Designing a nanobody against a CopY family regulator

Lysine and arginine pose a double problem for a binder: their tips are charged, but their stems are hydrocarbon. The site on this target, a CopY family transcriptional regulator from unclassified Acidobacteriota, mixes such residues with acidic and nonpolar ones, so a binder must balance charge pairing against packing.

Target sequence: MLTGLWGARWRRAGDPLDGTLGSLERAVMAVVWEQPEVTVRDVHARLTRSVAYTTVMTTLDRLYKKGLVQRTRIGRAFVYSAAQTREELEAAVAGGVLRGLLTNGSGAALPILSNLVEAVGRQDGAVDLLNELEKIVRDKRERMERERKDPS

Starting nanobody (VHH): QVQLVESGGGVVQAGGSLRLSCAASGSTSGIYLMAWYRQAPGNVRRLVAAINTIINKINYEDSVRGRFTISRDNAENTVSLQMNSLKPEDTAIYYCNVRFDDRETDDVSDSWGQGTQVTVSS

Predicted starting complex, target first:
Amino acid sequence: MLTGLWGARWRRAGDPLDGTLGSLERAVMAVVWEQPEVTVRDVHARLTRSVAYTTVMTTLDRLYKKGLVQRTRIGRAFVYSAAQTREELEAAVAGGVLRGLLTNGSGAALPILSNLVEAVGRQDGAVDLLNELEKIVRDKRERMERERKDPS
Amino acid sequence: QVQLVESGGGVVQAGGSLRLSCAASGSTSGIYLMAWYRQAPGNVRRLVAAINTIINKINYEDSVRGRFTISRDNAENTVSLQMNSLKPEDTAIYYCNVRFDDRETDDVSDSWGQGTQVTVSS
């Protein structure tokens, strides 16, 4: 039973963006993902927690500076949209966590990878997903071989 | 407050390679962007390459695409720029830049390195 620190981190809260985005940033992104385009007023009206309009405005500005939303000026207001889907962002964040775990020098890379493969094998459509994983690994190895032979 | 130490600059013949490195220290947990800029004499400082560390997206200036590679090392507190097939036009002072959530100001901020000279002789 894997109940260590990294296991607790993986099962905590169930929000994969926790630790990367603050609580309000996550709430604002949830609203942004629900509509193609939103204004500060749209987001403020839809948040379930009581925050000031200016707090929503500064949160959207920070998300824009971080590259998580895009904006266009229409009249006197900005209209915001997500730079990536929720799924794309969650995958990117998960990839960063995995990279940190695999590269921290602990020697735990093989057990982590083995547990990942086992988890994939427990899903519906597991064989197709495992085939995709094999392709990803093969493509990466081939690129590394080309770079080693021709490092230019 | 994030502090940056650059290394790896120097003089190289056209067609050669250099690897620049930038180590970040201090309050590094909030870093969301790591980048290299360059400034040739008489010109403005321009972006060369950047990694958004939240979404893991890499962007390059068109003139360096395919020749330069930006990467983070295992600790993720160091960003490197591998520069291959160097041209005299790549001669510039290269600056490391990071952007981060600044706990002190409750806003986003950036830090710059001192710059390292890259000179490509024909």

Every structure and every effect on binding described here comes from computation, not experiment. Residues are numbered sequentially along each chain, not by an antibody scheme. Each step mutates the current lead, the best binder so far, and is judged against it. Mutations carry forward only when a variant takes over as lead.

1. Binder Y32 in CDR1 rests against target K65 and K66, and I55 in CDR2 against target Q84. Are Y32F and I55T together neutral for binding? Result: No, they are predicted to help, and the variant becomes the current lead. F32 and T55 touch the same partners as before, so the contacts do not explain the gain.

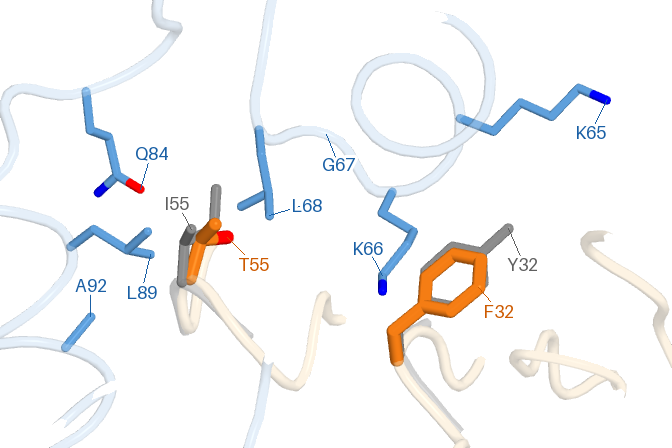
Y32F and I55T near target K65, K66 and Q84, with old side chains gray, new ones orange and target residues blue. Dashes in these pictures mark polar contacts in a single prediction; a bond that most other predictions lack is treated as absent in the text.

2. Binder N52 in CDR2 hydrogen-bonds to the backbone of target K66, while T55 touches target Q84. How would binding shift with N52L and T55M? Result: It is predicted to strengthen, and both mutations are kept. L52 lies against K66, M55 spans target Q84, L89 and A92, and binder I54 reaches target L68. Broader nonpolar packing probably outweighs the lost hydrogen bonds, including that from binder N56 to the A92 backbone. Binder R72 also no longer sits near the like-charged target R99.

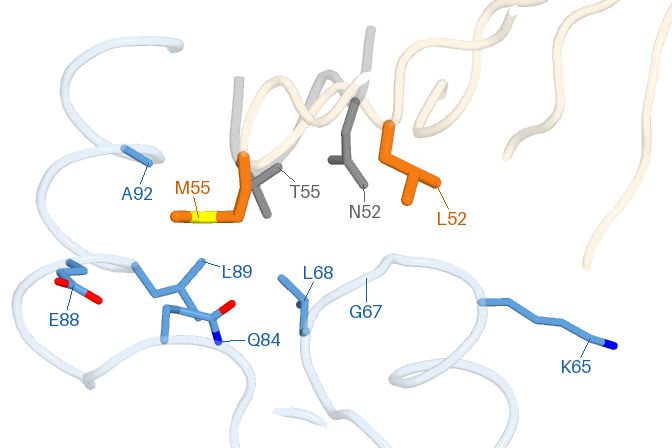
N52L and T55M near target K65, Q84, L89 and A92.

3. In CDR3, binder R99 has no lasting target contact, while D106 forms a salt bridge and a backbone hydrogen bond with target R62. Do R99N and D106Y reduce affinity? Result: No, predicted affinity is about the same, and the current lead stays. N99 is also unengaged, and Y106 only grazes R62, suggesting that this salt bridge is dispensable.

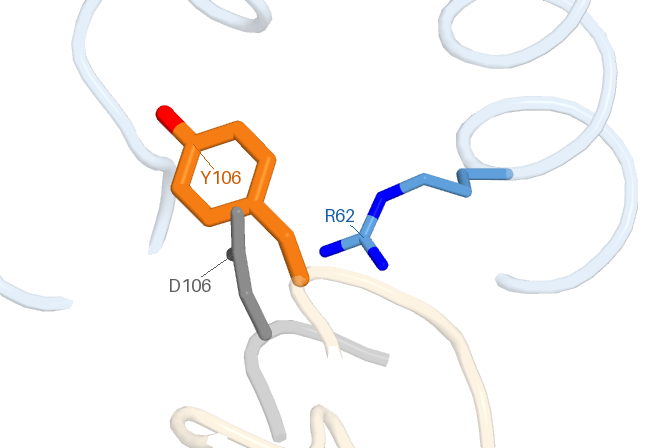
D106Y beside target R62.

4. Binder D106 pairs with target R62, which binder V108 also touches. What happens to binding with D106Y and V108L? Result: Predicted binding increases, giving a new current lead. Y106 lies along R62, keeps the backbone hydrogen bond and hydrogen-bonds to target T59. L108 covers target R62 and K65. Binder D101 gains packing against target K66, and binder R103 bonds to the target G19 backbone. Since D106Y brings no gain alongside R99N, the longer leucine may help seat the loop.

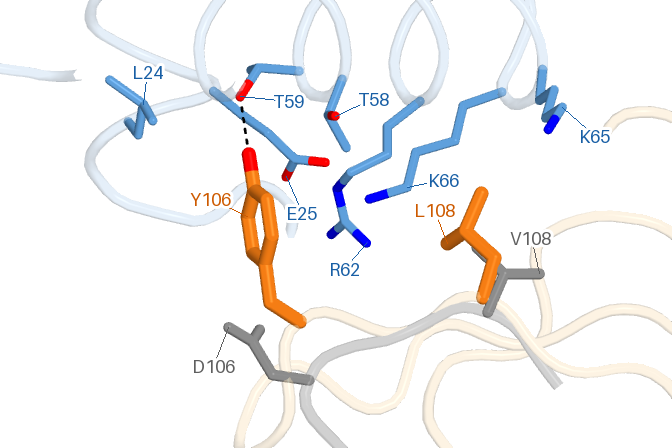
D106Y and V108L near target T59, R62 and K65.

5. Binder L52 touches target K66, and D101 forms salt bridges with target R62 and K66. Is the L52I, D101G variant expected to keep, gain or lose binding? Result: It is expected to lose a great deal. No reliable bound arrangement emerges. Removing the acid from between basic residues is a plausible cause, though isoleucine's different branching may contribute.

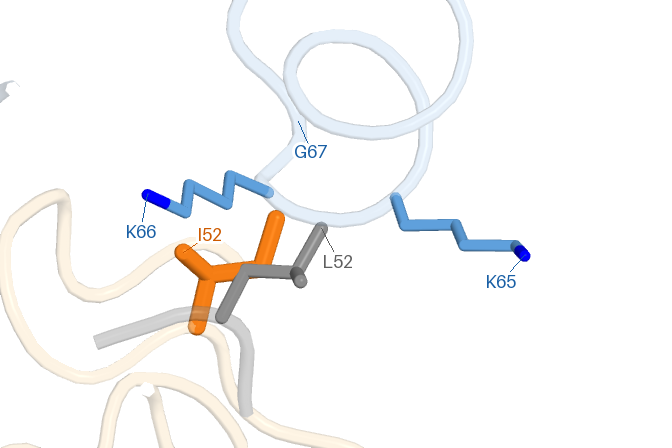
L52I overlaid on the earlier design's pose, near target K65, K66 and G67.

6. Binder F32 contacts target K65 and K66, and L52 shares K66. Which label fits F32Y with L52D: beneficial, detrimental or neutral? Result: Detrimental, by prediction. Y32 retains only K66, D52 has no steady partner, and binder R103 lets go of target G19, although binder N56 gains a hydrogen bond to target R99. Aspartate probably cannot replace leucine's packing against the lysine stem, despite its complementary charge.

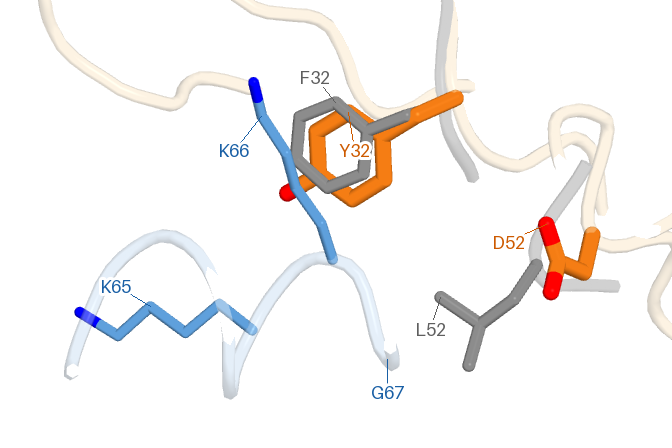
F32Y and L52D near target K65 and K66.

7. Binder L52 leans on target K66, and M55 on target Q84, E88, L89 and A92. Are L52D and M55Y neutral together? Result: No, they are predicted to be highly detrimental. D52 again disengages, Y55 trades E88 for target L68, and binder I54 loses K66 and L68. The rigid ring may displace its neighbor in an already loosened loop.

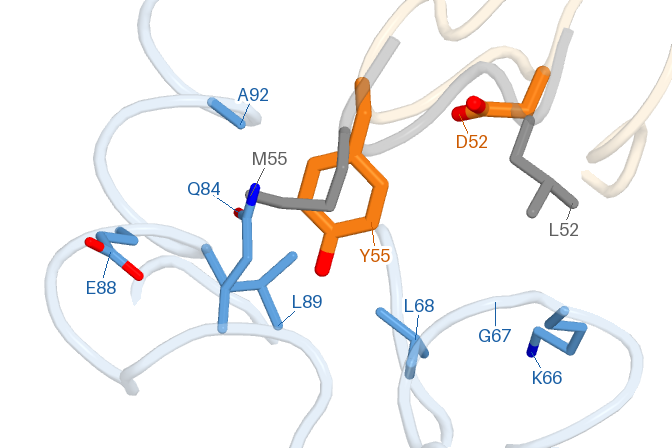
L52D and M55Y near target K66, L68, Q84 and L89.

8. Binder I54 nestles against target T20, K66 and L68, while D107 only brushes target R62. How would binding shift with I54H and D107N? Result: It is predicted to weaken sharply. The nanobody relocates, with H54 hydrogen-bonding to target E37 and touching target T72 and I74, and N107 skimming target R41. Polar histidine may suit the original, largely nonpolar niche poorly.

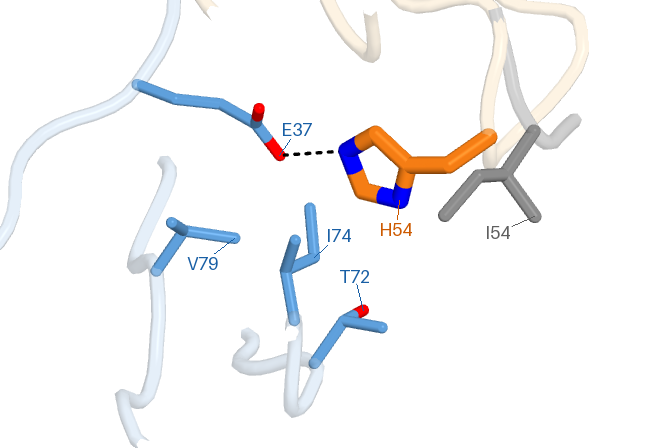
I54H near target E37, T72 and I74, with the old binder overlaid on the new pose.

9. Binder F32 sits against target K65 and K66, and L52 against K66. Do F32W and L52D reduce affinity? Result: Yes, predicted affinity falls steeply. W32 still meets the lysines, but D52 finds no stable contact. This variant differs from that of step 6 only at position 32, so tryptophan appears worse than tyrosine here, for reasons the contacts leave unclear.

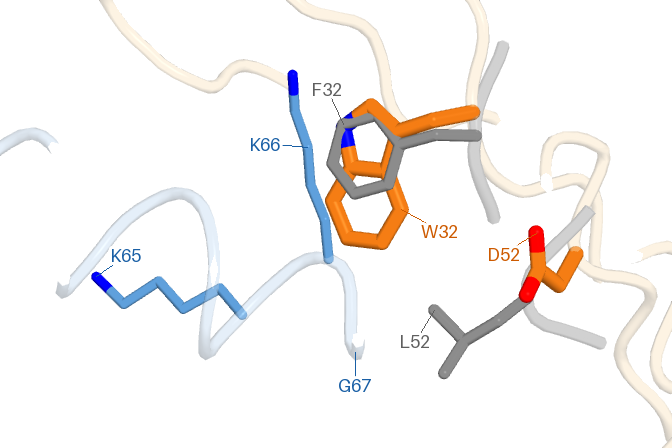
F32W and L52D near target K65 and K66.

10. Binder F32 covers target K65 and K66, and I54 meets target T20, K66 and L68. What happens with F32I and I54A? Result: Predicted binding decreases greatly. The complex cannot be modelled with confidence. Both side chains shrink, which probably removes nonpolar surface from around K66.

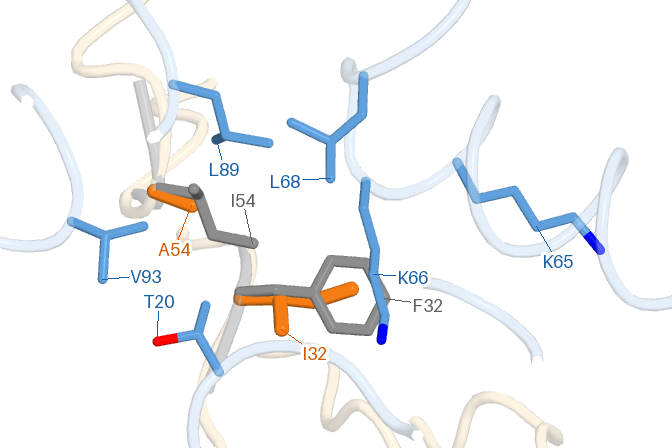
F32I and I54A overlaid on the earlier design's pose, near target T20, K65, K66 and L68.

11. Binder D101 pairs with target R62 and K66 but lies near the acidic target E25, and R103 hydrogen-bonds to the target backbone at G19 and T20. Should the D101R, R103Q variant keep, gain or lose binding? Result: A large loss is predicted. Its placement is uncertain, but reversing the charge beside R62 and K66 likely costs more than any attraction to E25 returns, and glutamine may fall short of the backbone.

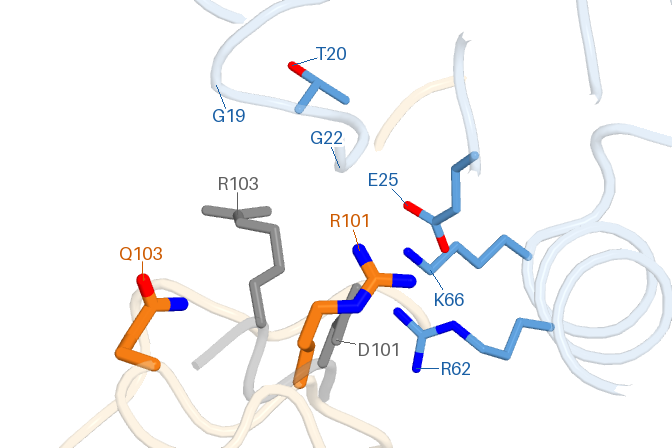
D101R and R103Q overlaid on the earlier design's pose, near target G19, T20, E25, R62 and K66.

12. Binder F32 touches target K65 and K66, while Y106 engages target T59 and R62. Is F32W with Y106W beneficial, detrimental or neutral? Result: Detrimental in the model. W32 keeps its partners, but W106 loses T59 and scarcely reaches R62. Binder D101's packing on K66 and binder R103's bond to target G19 also go. Bulkier and lacking a hydroxyl, tryptophan may unsettle CDR3.

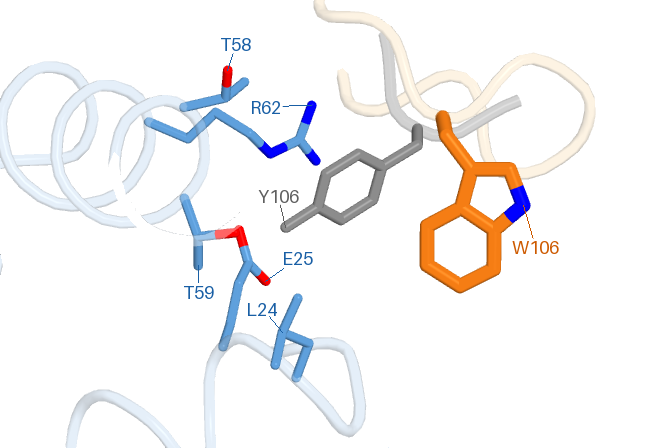
Y106W near target T59 and R62.

13. Binder L52 rests on target K66, and Y106 hydrogen-bonds to target T59 and, through its backbone, R62. Are L52G and Y106P neutral? Result: No, they are predicted to do severe harm. No dependable complex is found. Glycine offers no side chain for packing, and proline constrains the backbone while removing the phenol, so either could be responsible.

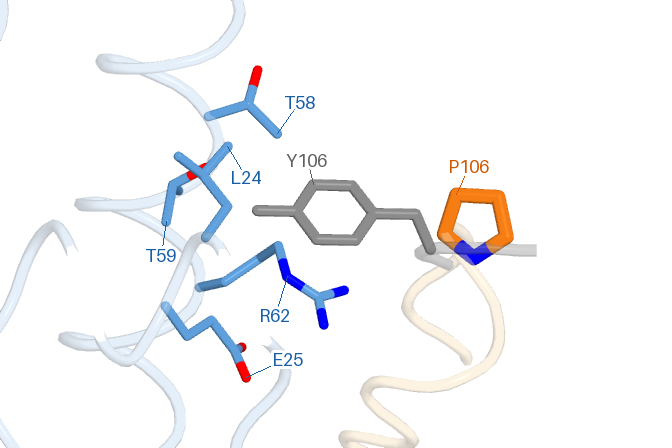
Y106P overlaid on the earlier design's pose, near target T59 and R62.

14. Binder R103 holds the target backbone at G19 and T20, and Y106 contacts target T59 and R62. How would binding respond to R103S and Y106I? Result: It is expected to weaken. S103 makes no lasting contact, I106 keeps only the backbone bond to R62, and binder I54 leaves target K66. The shorter side chains probably lack the necessary reach.

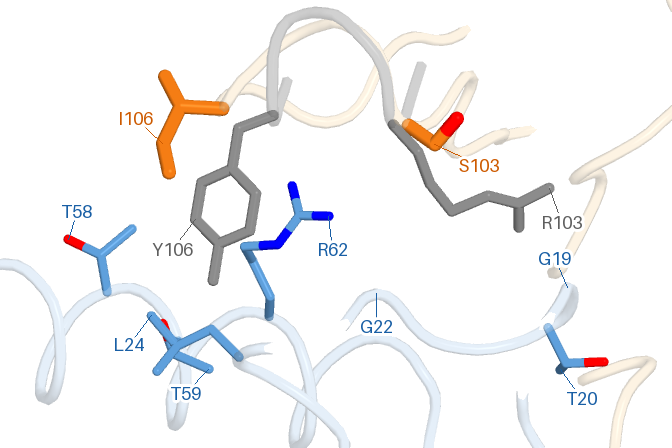
R103S and Y106I near target G19, T20, T59 and R62.

15. Binder M55 lies across target Q84, E88, L89 and A92, and L108 across target R62 and K65. Do M55Y and L108E lower affinity? Result: Yes, computed affinity drops greatly. With no trustworthy pose, the cause is uncertain. Tyrosine may fit less well than flexible methionine, and glutamate may be a poor substitute for leucine against the basic residues' stems.

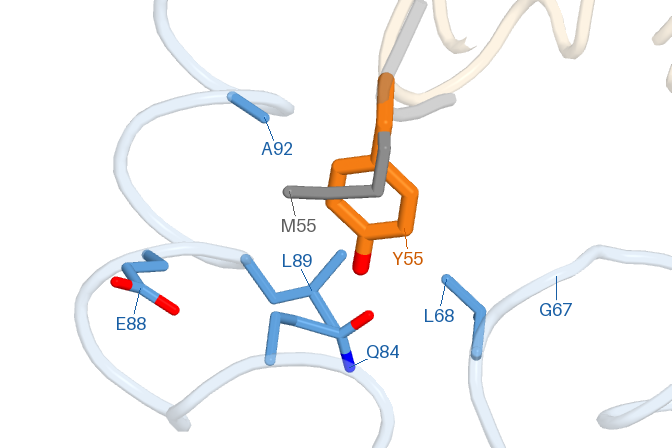
M55Y overlaid on the earlier design's pose, near target Q84, E88, L89 and A92.

16. Binder D101 bridges target R62 and K66, and Y106 meets target T59 and R62. What happens if D101G and Y106D are introduced? Result: Predicted binding decreases sharply. G101 loses steady contact, and D106 hardly meets R62. An acid at 106 apparently cannot make up for losing both the acid at 101 and the tyrosine.

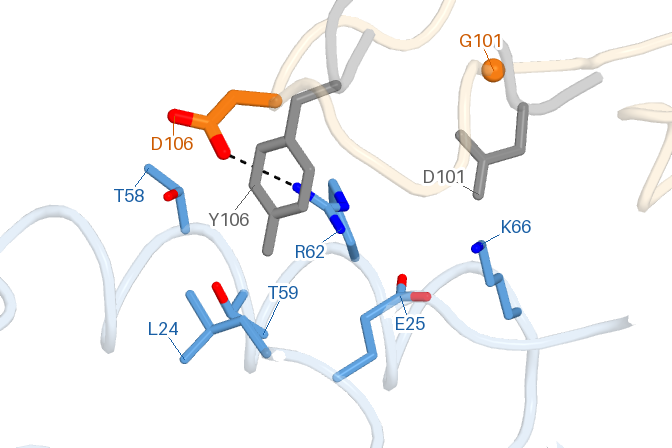
D101G and Y106D near target T59, R62 and K66.

17. Binder L52 contacts target K66, and M55 target Q84, E88, L89 and A92. Is the L52Y, M55L variant likely to keep, gain or lose binding? Result: It is predicted to lose binding. Y52 touches K66 and target G67, while L55 gains target L68 but gives up E88 and A92. Binder R103 also loses target G19. Both replacements can pack, so shape and reach probably matter too.

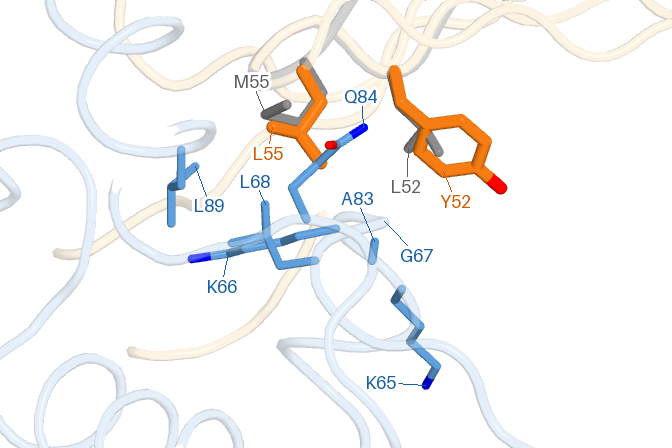
L52Y and M55L near target K66, G67, L68, Q84 and L89.

18. Binder I54 fits against target T20, K66 and L68, and R103 bonds to the target backbone at G19 and T20. Which describes I54N with R103Q: beneficial, detrimental or neutral? Result: Strongly detrimental, by prediction. No convincing pose emerges. Asparagine would put a polar amide into a packing role, and glutamine lacks arginine's length and charge.

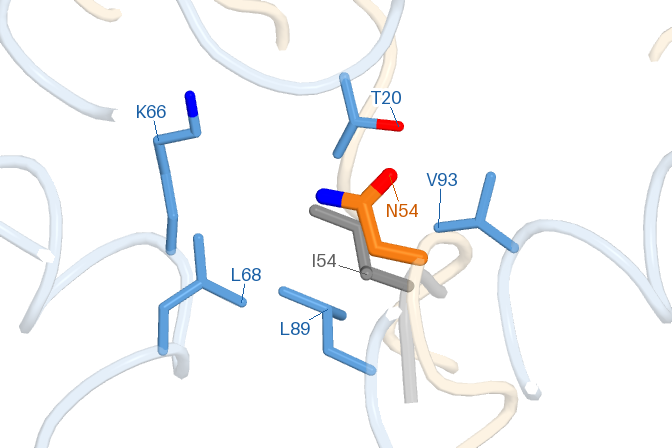
I54N near target T20, K66 and L68.

The best design overall comes from step 4 and carries Y32F, N52L, I55M (by way of T55), D106Y and V108L. It is predicted to bind far better than the start, with moderate confidence in the modelled interface.

Final sequence: QVQLVESGGGVVQAGGSLRLSCAASGSTSGIFLMAWYRQAPGNVRRLVAAILTIMNKINYEDSVRGRFTISRDNAENTVSLQMNSLKPEDTAIYYCNVRFDDRETYDLSDSWGQGTQVTVSS

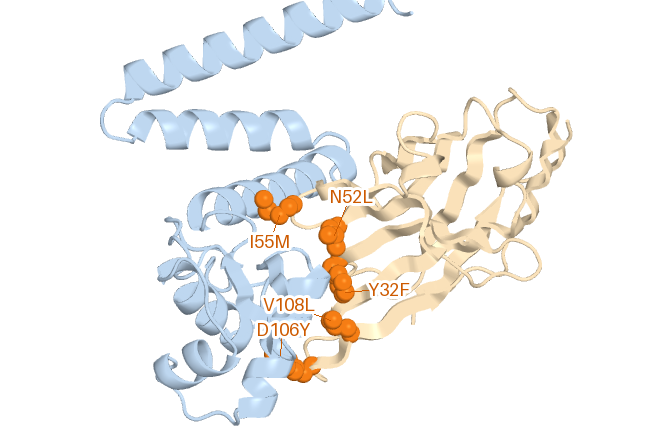
The final complex, with the target pale blue, the binder pale orange and side chains that differ from the start as orange spheres.

What does this target want from a binder? The predictions favor nonpolar packing around its basic residues: binder F32, L52 and I54 around target K66, and binder L108 against target R62 and K65. They favor a long, flexible side chain at binder 55, where methionine reaches target L89 and A92.

The favored polar groups are an acid at binder 101 for target R62 and K66, arginine at 103 for the target G19 and T20 backbone, and tyrosine at 106 for target T59 and R62. Binder framework residues N74 and E76, both untested, contact target T103 and R99 respectively.

Because mutations come in pairs, individual preferences remain inferences. The predictions disfavor variants with acids at 52 or 108, small or polar residues at 54, tryptophan at 32 or 106, tyrosine at 55, or no acid at 101. A positive charge on the target is not, by itself, a reason to place a negative one opposite.